# Nanobody edits against a helix-hairpin-helix protein

The target was a helix-hairpin-helix protein from the Terrabacteria group.

Target sequence: MVRCGEAAVRILVGMGEKELPRTSRPAESALRAVGVTDLVELAKWTRADLAALHGVGPKAIRILGEALSAAGLAFSGE

Starting nanobody, numbered sequentially along the chain: QVQLQESGGGLVQPGGSLRLSCAASGFTFSNYIMSWVRQAPGEGREWVSDIMPSGNITFYADSVKGRFTIARDNVKNTLYLLMDSLKSDDTAVYYCARRDSPWDVGDLSGIDHWGQGTQVTVSS

Every structure and binding outcome here came from computation, with nothing measured at the bench.

## CDR3 beside target V34

The first mutant was W103Y/V105I. In the binder's CDR3, W103 lay against target V34 and L53, while V105 only grazed V34. Predicted binding improved, and this became the current lead. Y103 had no stable contact in this model, but I105 settled against target V34. Isoleucine's extra carbon may have helped it reach that hydrophobic side chain, although neither edit was tested alone.

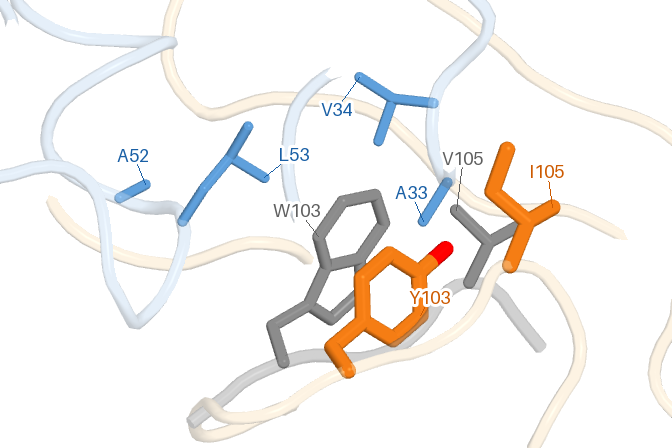
W103Y/V105I near target V34 and L53, with old side chains in gray, new ones in orange and target residues in blue. Here and below, any dashes link polar atoms that lie close in one sampled model; the text follows the consensus of the predictions, so the two can differ.

## The W45 and D49 patch of the target, and the loops around it

M52N/S101Q changed a CDR2 methionine that rested on target W45 and D49, and a CDR3 serine with no consistent partner. It scored far below the current lead. The binder could not be placed reliably, so there were no new contacts to read. A short, polar asparagine may have been a poor cover for the target's tryptophan.

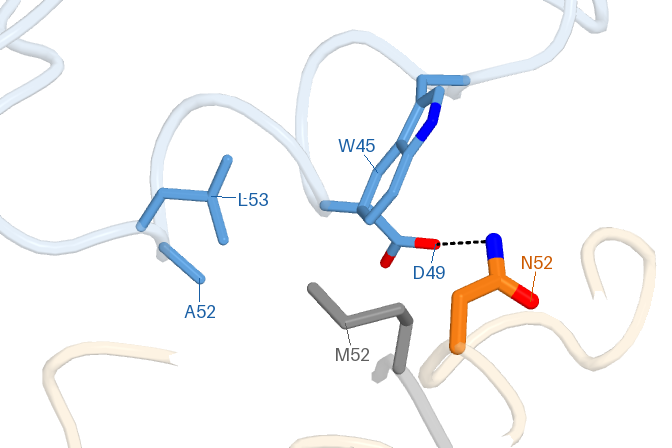
M52N beside target W45, D49, A52 and L53.

In M52L/P53T, the same methionine was replaced along with its neighbor P53, which lightly touched target D49. Predicted binding was greatly reduced, and no trustworthy arrangement emerged. Leucine kept position 52 hydrophobic, so its branched shape, the loss of proline's backbone restraint, or both could have been responsible.

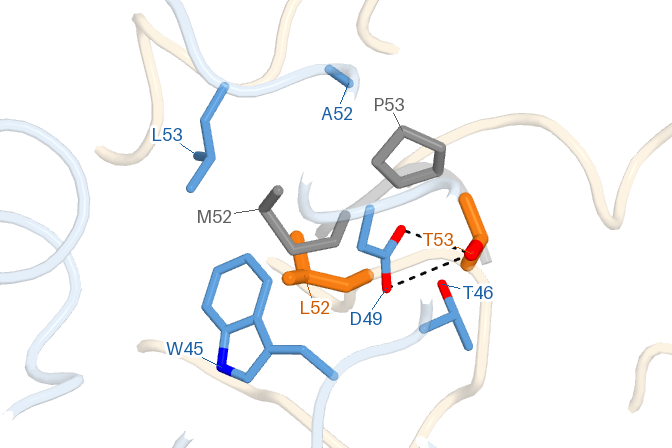
M52L/P53T with target W45, D49 and A52.

I33V/P102N/I105F altered binder residues that sat against target A52, H54 and V34, respectively. Predicted binding was essentially unchanged, and the edits were not kept. V33 in CDR1 and N102 in CDR3 only brushed their partners, while F105 still covered target V34. These positions seemed tolerant, though small gains and losses could have cancelled.

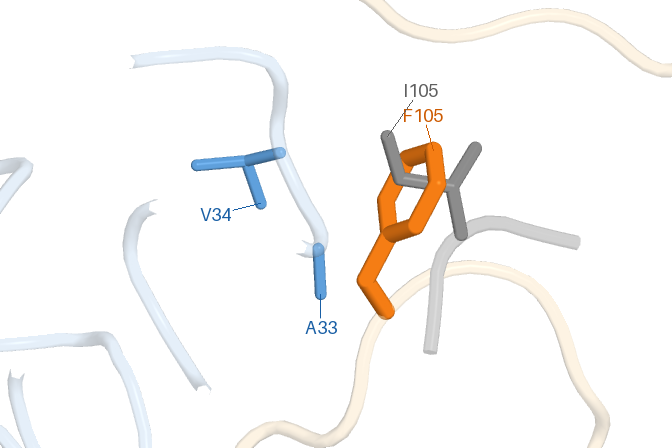
I105F next to target A33 and V34.

Next came S54G/F59H/D104S. Binder S54 hydrogen-bonded to target D49 through both backbone and side chain, F59 leaned on target V34 and W45, and D104 had no regular contact. This mutant scored far below the current lead, with its placement uncertain. Glycine removed a hydroxyl well suited to a carboxylate, and histidine put a more polar ring at a hydrophobic contact. Either could have been costly.

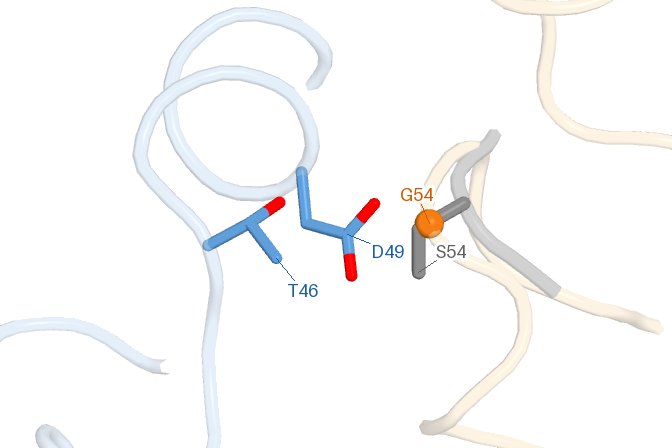
S54G near target T46 and D49.

M52K/P53R/I57V stayed within CDR2, where M52 contacted target W45 and D49, P53 grazed D49, and I57 lay across target K44 and W45. The result was a large reduction in predicted binding, without a dependable model of the complex. Positive charges might seem suited to target D49, but burying long, charged side chains in a closely packed patch may have cost more than a salt bridge could repay.

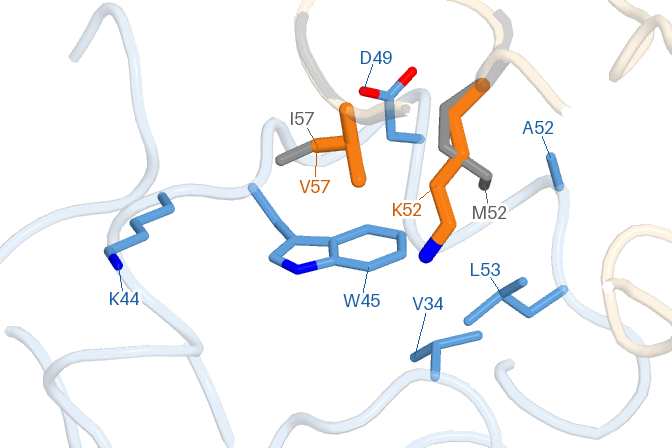
M52K/I57V laid onto the earlier design's pose, near target K44, W45 and D49.

P53N/F59S replaced the proline at the edge of target D49 and the phenylalanine on target V34 and W45. It scored far below the current lead, and its binding geometry was unresolved. Serine could hardly have covered the same surface as an aromatic ring, and asparagine may also have loosened the loop.

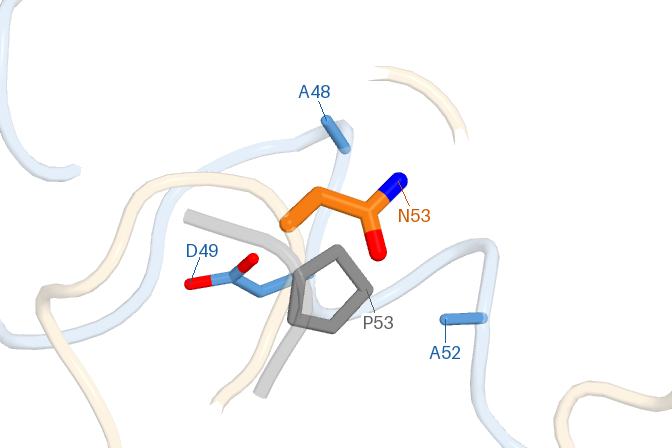
P53N beside target A48, D49 and A52.

## CDR3 near target H54

Before the edits S101P/P102Y/I105R, binder S101 had no settled partner, P102 rested on target H54, and I105 on target V34. Predicted binding was reduced. P101 merely skimmed target A52 and H54, Y102 made only light contact with H54, and R105 held no lasting contact. Exchanging a hydrophobic partner of V34 for a charged one was a plausible cause, as was moving the proline within the loop.

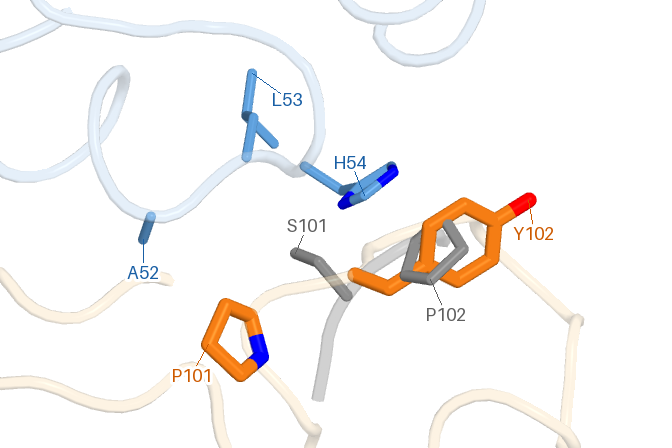
S101P/P102Y near target A52, L53 and H54.

## CDR2 over target W45, D49 and L53

S54G/I57R/I105L changed the serine bonded to target D49, the isoleucine on target K44 and W45, and the isoleucine on target V34. The mutant scored far below the current lead and gave no credible pose. As in the earlier S54G mutant, the lost hydroxyl was a suspect, but arginine may also have been repelled by target K44.

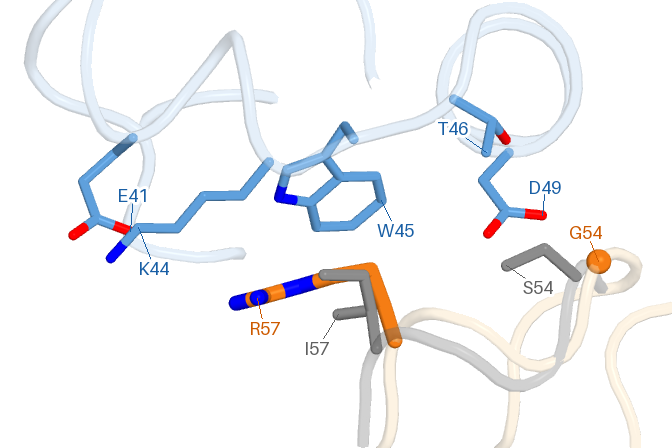
S54G/I57R with target K44, W45 and D49.

M52F/P102Y put aromatic rings in place of the methionine on target W45 and D49 and the proline on target H54. It scored above the current lead and took its place. F52 kept both contacts and also reached target L53, while Y102 stayed on H54. Elsewhere, binder Y103 gained contact with target V34, and F59 lost target W45. A broad, rigid ring at 52 probably filled this largely hydrophobic patch well, though Y102 may have shared the credit.

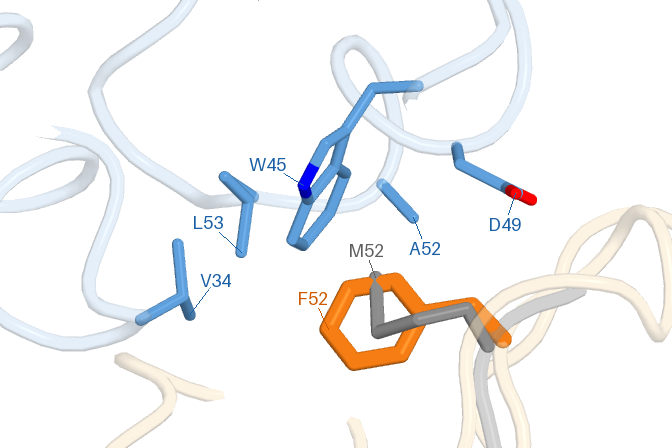
M52F among target W45, D49, A52 and L53.

F52M/Y103W restored two starting residues. In the current lead, F52 touched target W45, D49 and L53, and Y103 touched target V34 and L53. The reversal reduced predicted binding. M52 no longer reached target L53, although W103 kept the tyrosine's partners and binder F59 regained target W45. This fitted a preference for phenylalanine at 52 without isolating it.

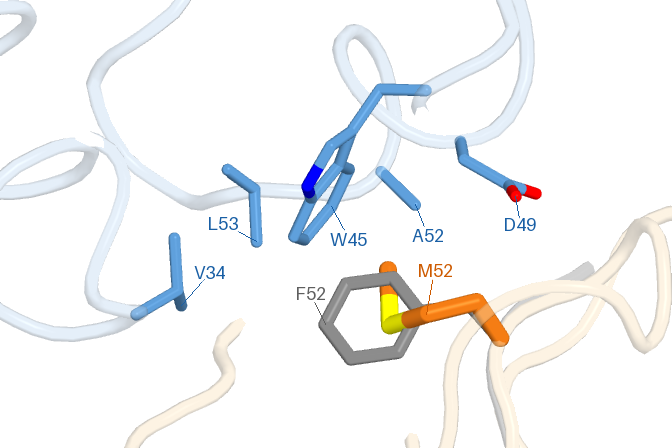
F52M beside target W45, D49 and L53.

F52N/P53H/S101G replaced that phenylalanine, the proline now lying on target D49 and A52, and the serine grazing target H54. Predicted binding was sharply reduced, and the binder shifted on the target. N52 touched target W45 and hydrogen-bonded to D49, H53 met target D49, A52 and L53, and G101 brushed L53. Binder N56 and I57 picked up target K44, but I33 lost target A52 and Y103 lost target L53. The new contacts apparently could not make up for the missing ring and the disturbed packing.

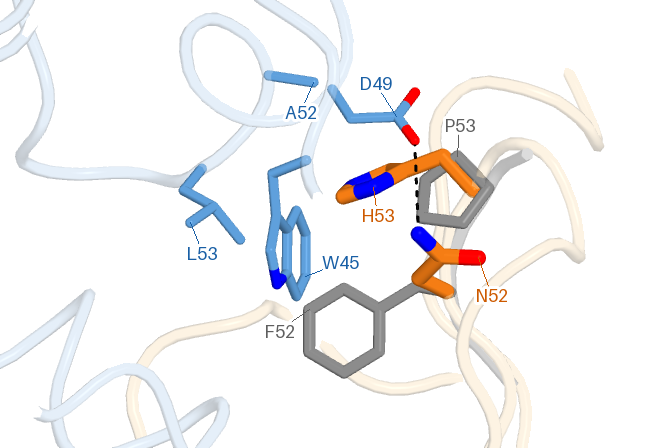
F52N/P53H near target W45, D49, A52 and L53, with the old binder laid onto the new pose.

In P53A/I57F, the outgoing proline had contacted target D49 and A52, and the isoleucine target W45. This mutant scored about level with the current lead and was not carried forward. Binder A53 made a backbone hydrogen bond to target D49, and F57 spanned target K44 and W45. Y102 left target H54, took over V34 and L53 from Y103, and formed a backbone hydrogen bond with target A52. Proline thus appeared dispensable at 53, at least in this pairing.

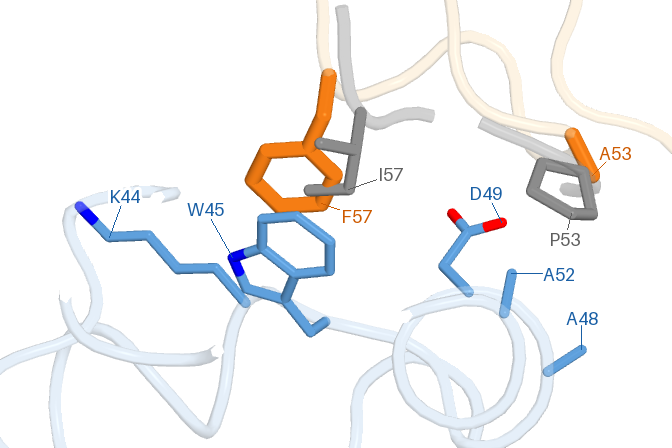
P53A/I57F with target K44, W45, D49 and A52.

F52M/S101P exchanged the ring on target W45, D49 and L53 and the serine at the fringe of target H54. Predicted binding was greatly reduced. This time M52 kept all those partners, P101 made a backbone hydrogen bond with target H54, and F59 regained target W45, but Y103 came away from target V34 and L53. Reaching L53 from position 52 was evidently not enough, and the proline may have bent CDR3 away from useful packing.

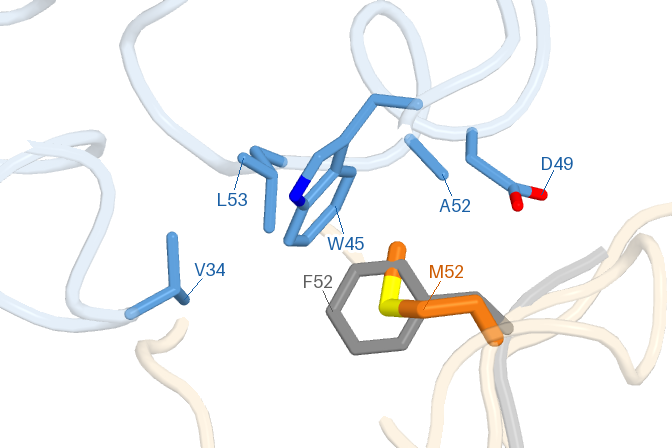
F52M with target V34, W45, D49 and L53.

F52L/D100G/S101Y changed the same two residues plus binder D100, which had no persistent contact. It scored far below the current lead. L52 touched target W45 and D49 but missed L53, F59 regained W45, and G100 stayed unengaged. Y101 took target H54, while Y102 moved from there to target V34 and L53, replacing Y103. The smaller side chain at 52 and a more flexible, rearranged CDR3 could both have contributed.

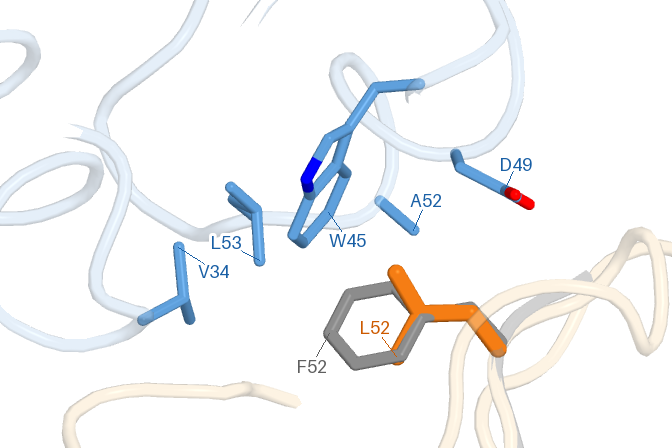
F52L near target W45, D49 and L53.

## The rim of the interface

N31K/N56H/D100N made one edit in each CDR. N31 had only glancing contact with target A52, as did N56 with target T46, and D100 had no fixed partner. Predicted binding improved, making this the current lead. K31 still just brushed target A52, and neither H56 nor N100 engaged the target steadily, so the contacts did not explain the gain. A more positive net charge or altered loop preferences were possibilities.

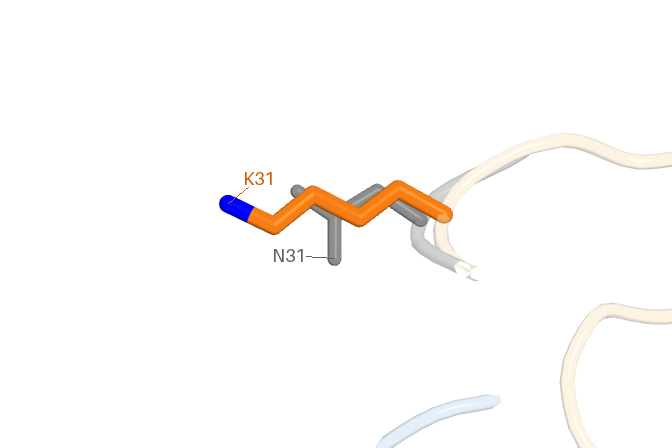
N31K, with no target residue close enough to be drawn.

## CDR3 along target A33 and V34

Y103F/D104R/I105T replaced the tyrosine on target V34 and L53, an aspartate grazing target A33, and an isoleucine that by now only skimmed A33 and V34. The mutant scored below the current lead. All three new residues made just faint contact with target A33. Losing the aromatic packing at 103 probably mattered, but the missing hydroxyl could not be separated from the changes next door.

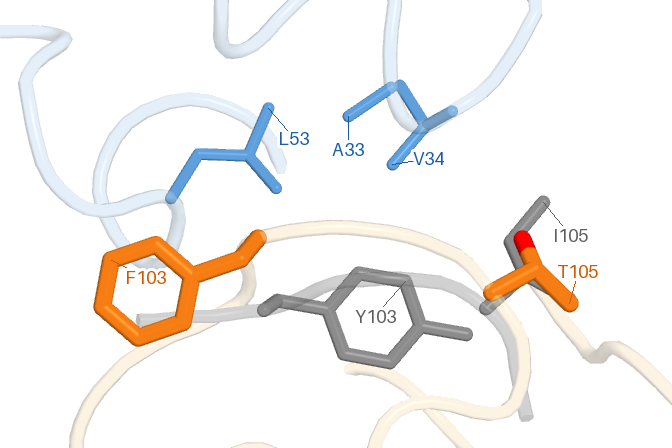
Y103F/I105T beside target A33, V34 and L53.

## The whole interface

The best design carried N31K/M52F/N56H/D100N/P102Y/W103Y/V105I. Its predicted binding was greatly improved over the start, and its interface was modelled with confidence.

Final sequence: QVQLQESGGGLVQPGGSLRLSCAASGFTFSKYIMSWVRQAPGEGREWVSDIFPSGHITFYADSVKGRFTIARDNVKNTLYLLMDSLKSDDTAVYYCARRNSYYDIGDLSGIDHWGQGTQVTVSS

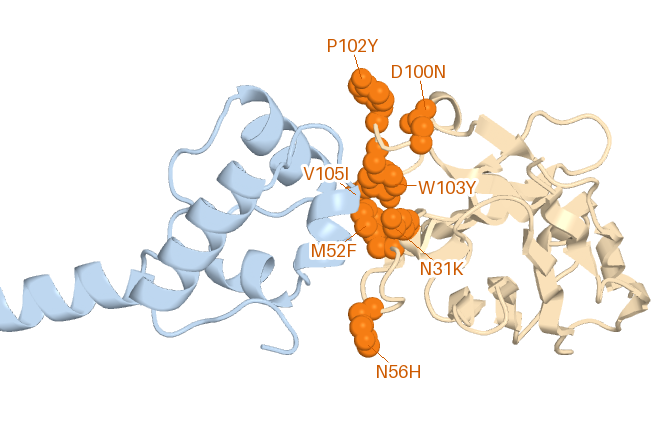
The whole final complex, with the target in pale blue, the binder in pale orange and side chains that differ from the start as orange spheres.

The predictions favored a binder anchored by CDR2, with phenylalanine at 52 across target W45, D49 and L53, and serine at 54 hydrogen-bonding to D49. Hydrophobic side chains surrounded that core: I33 and P53 on target A52, I57 on target W45, and F59 on target V34. Valine at 33, and alanine at 53 paired with phenylalanine at 57, appeared in mutants that held level.

In CDR3, the favored arrangement placed Y103 on target V34 and L53, with S101 and Y102 both touching and hydrogen-bonding to target H54. Position 105 accepted isoleucine or phenylalanine. At the rim, K31, H56 and N100 helped as a group, for no reason visible in the contacts.

The predictions argued against polar, charged or leucine replacements at binder position 52, glycine at 54, histidine or serine at 59, proline at 101, and arginine or threonine at 105. Each came with other edits, so these cautions remain inferences. Overall, modelled binding was best when aromatic residues covered target V34, W45 and L53 while the hydrogen bonds to D49 stayed intact.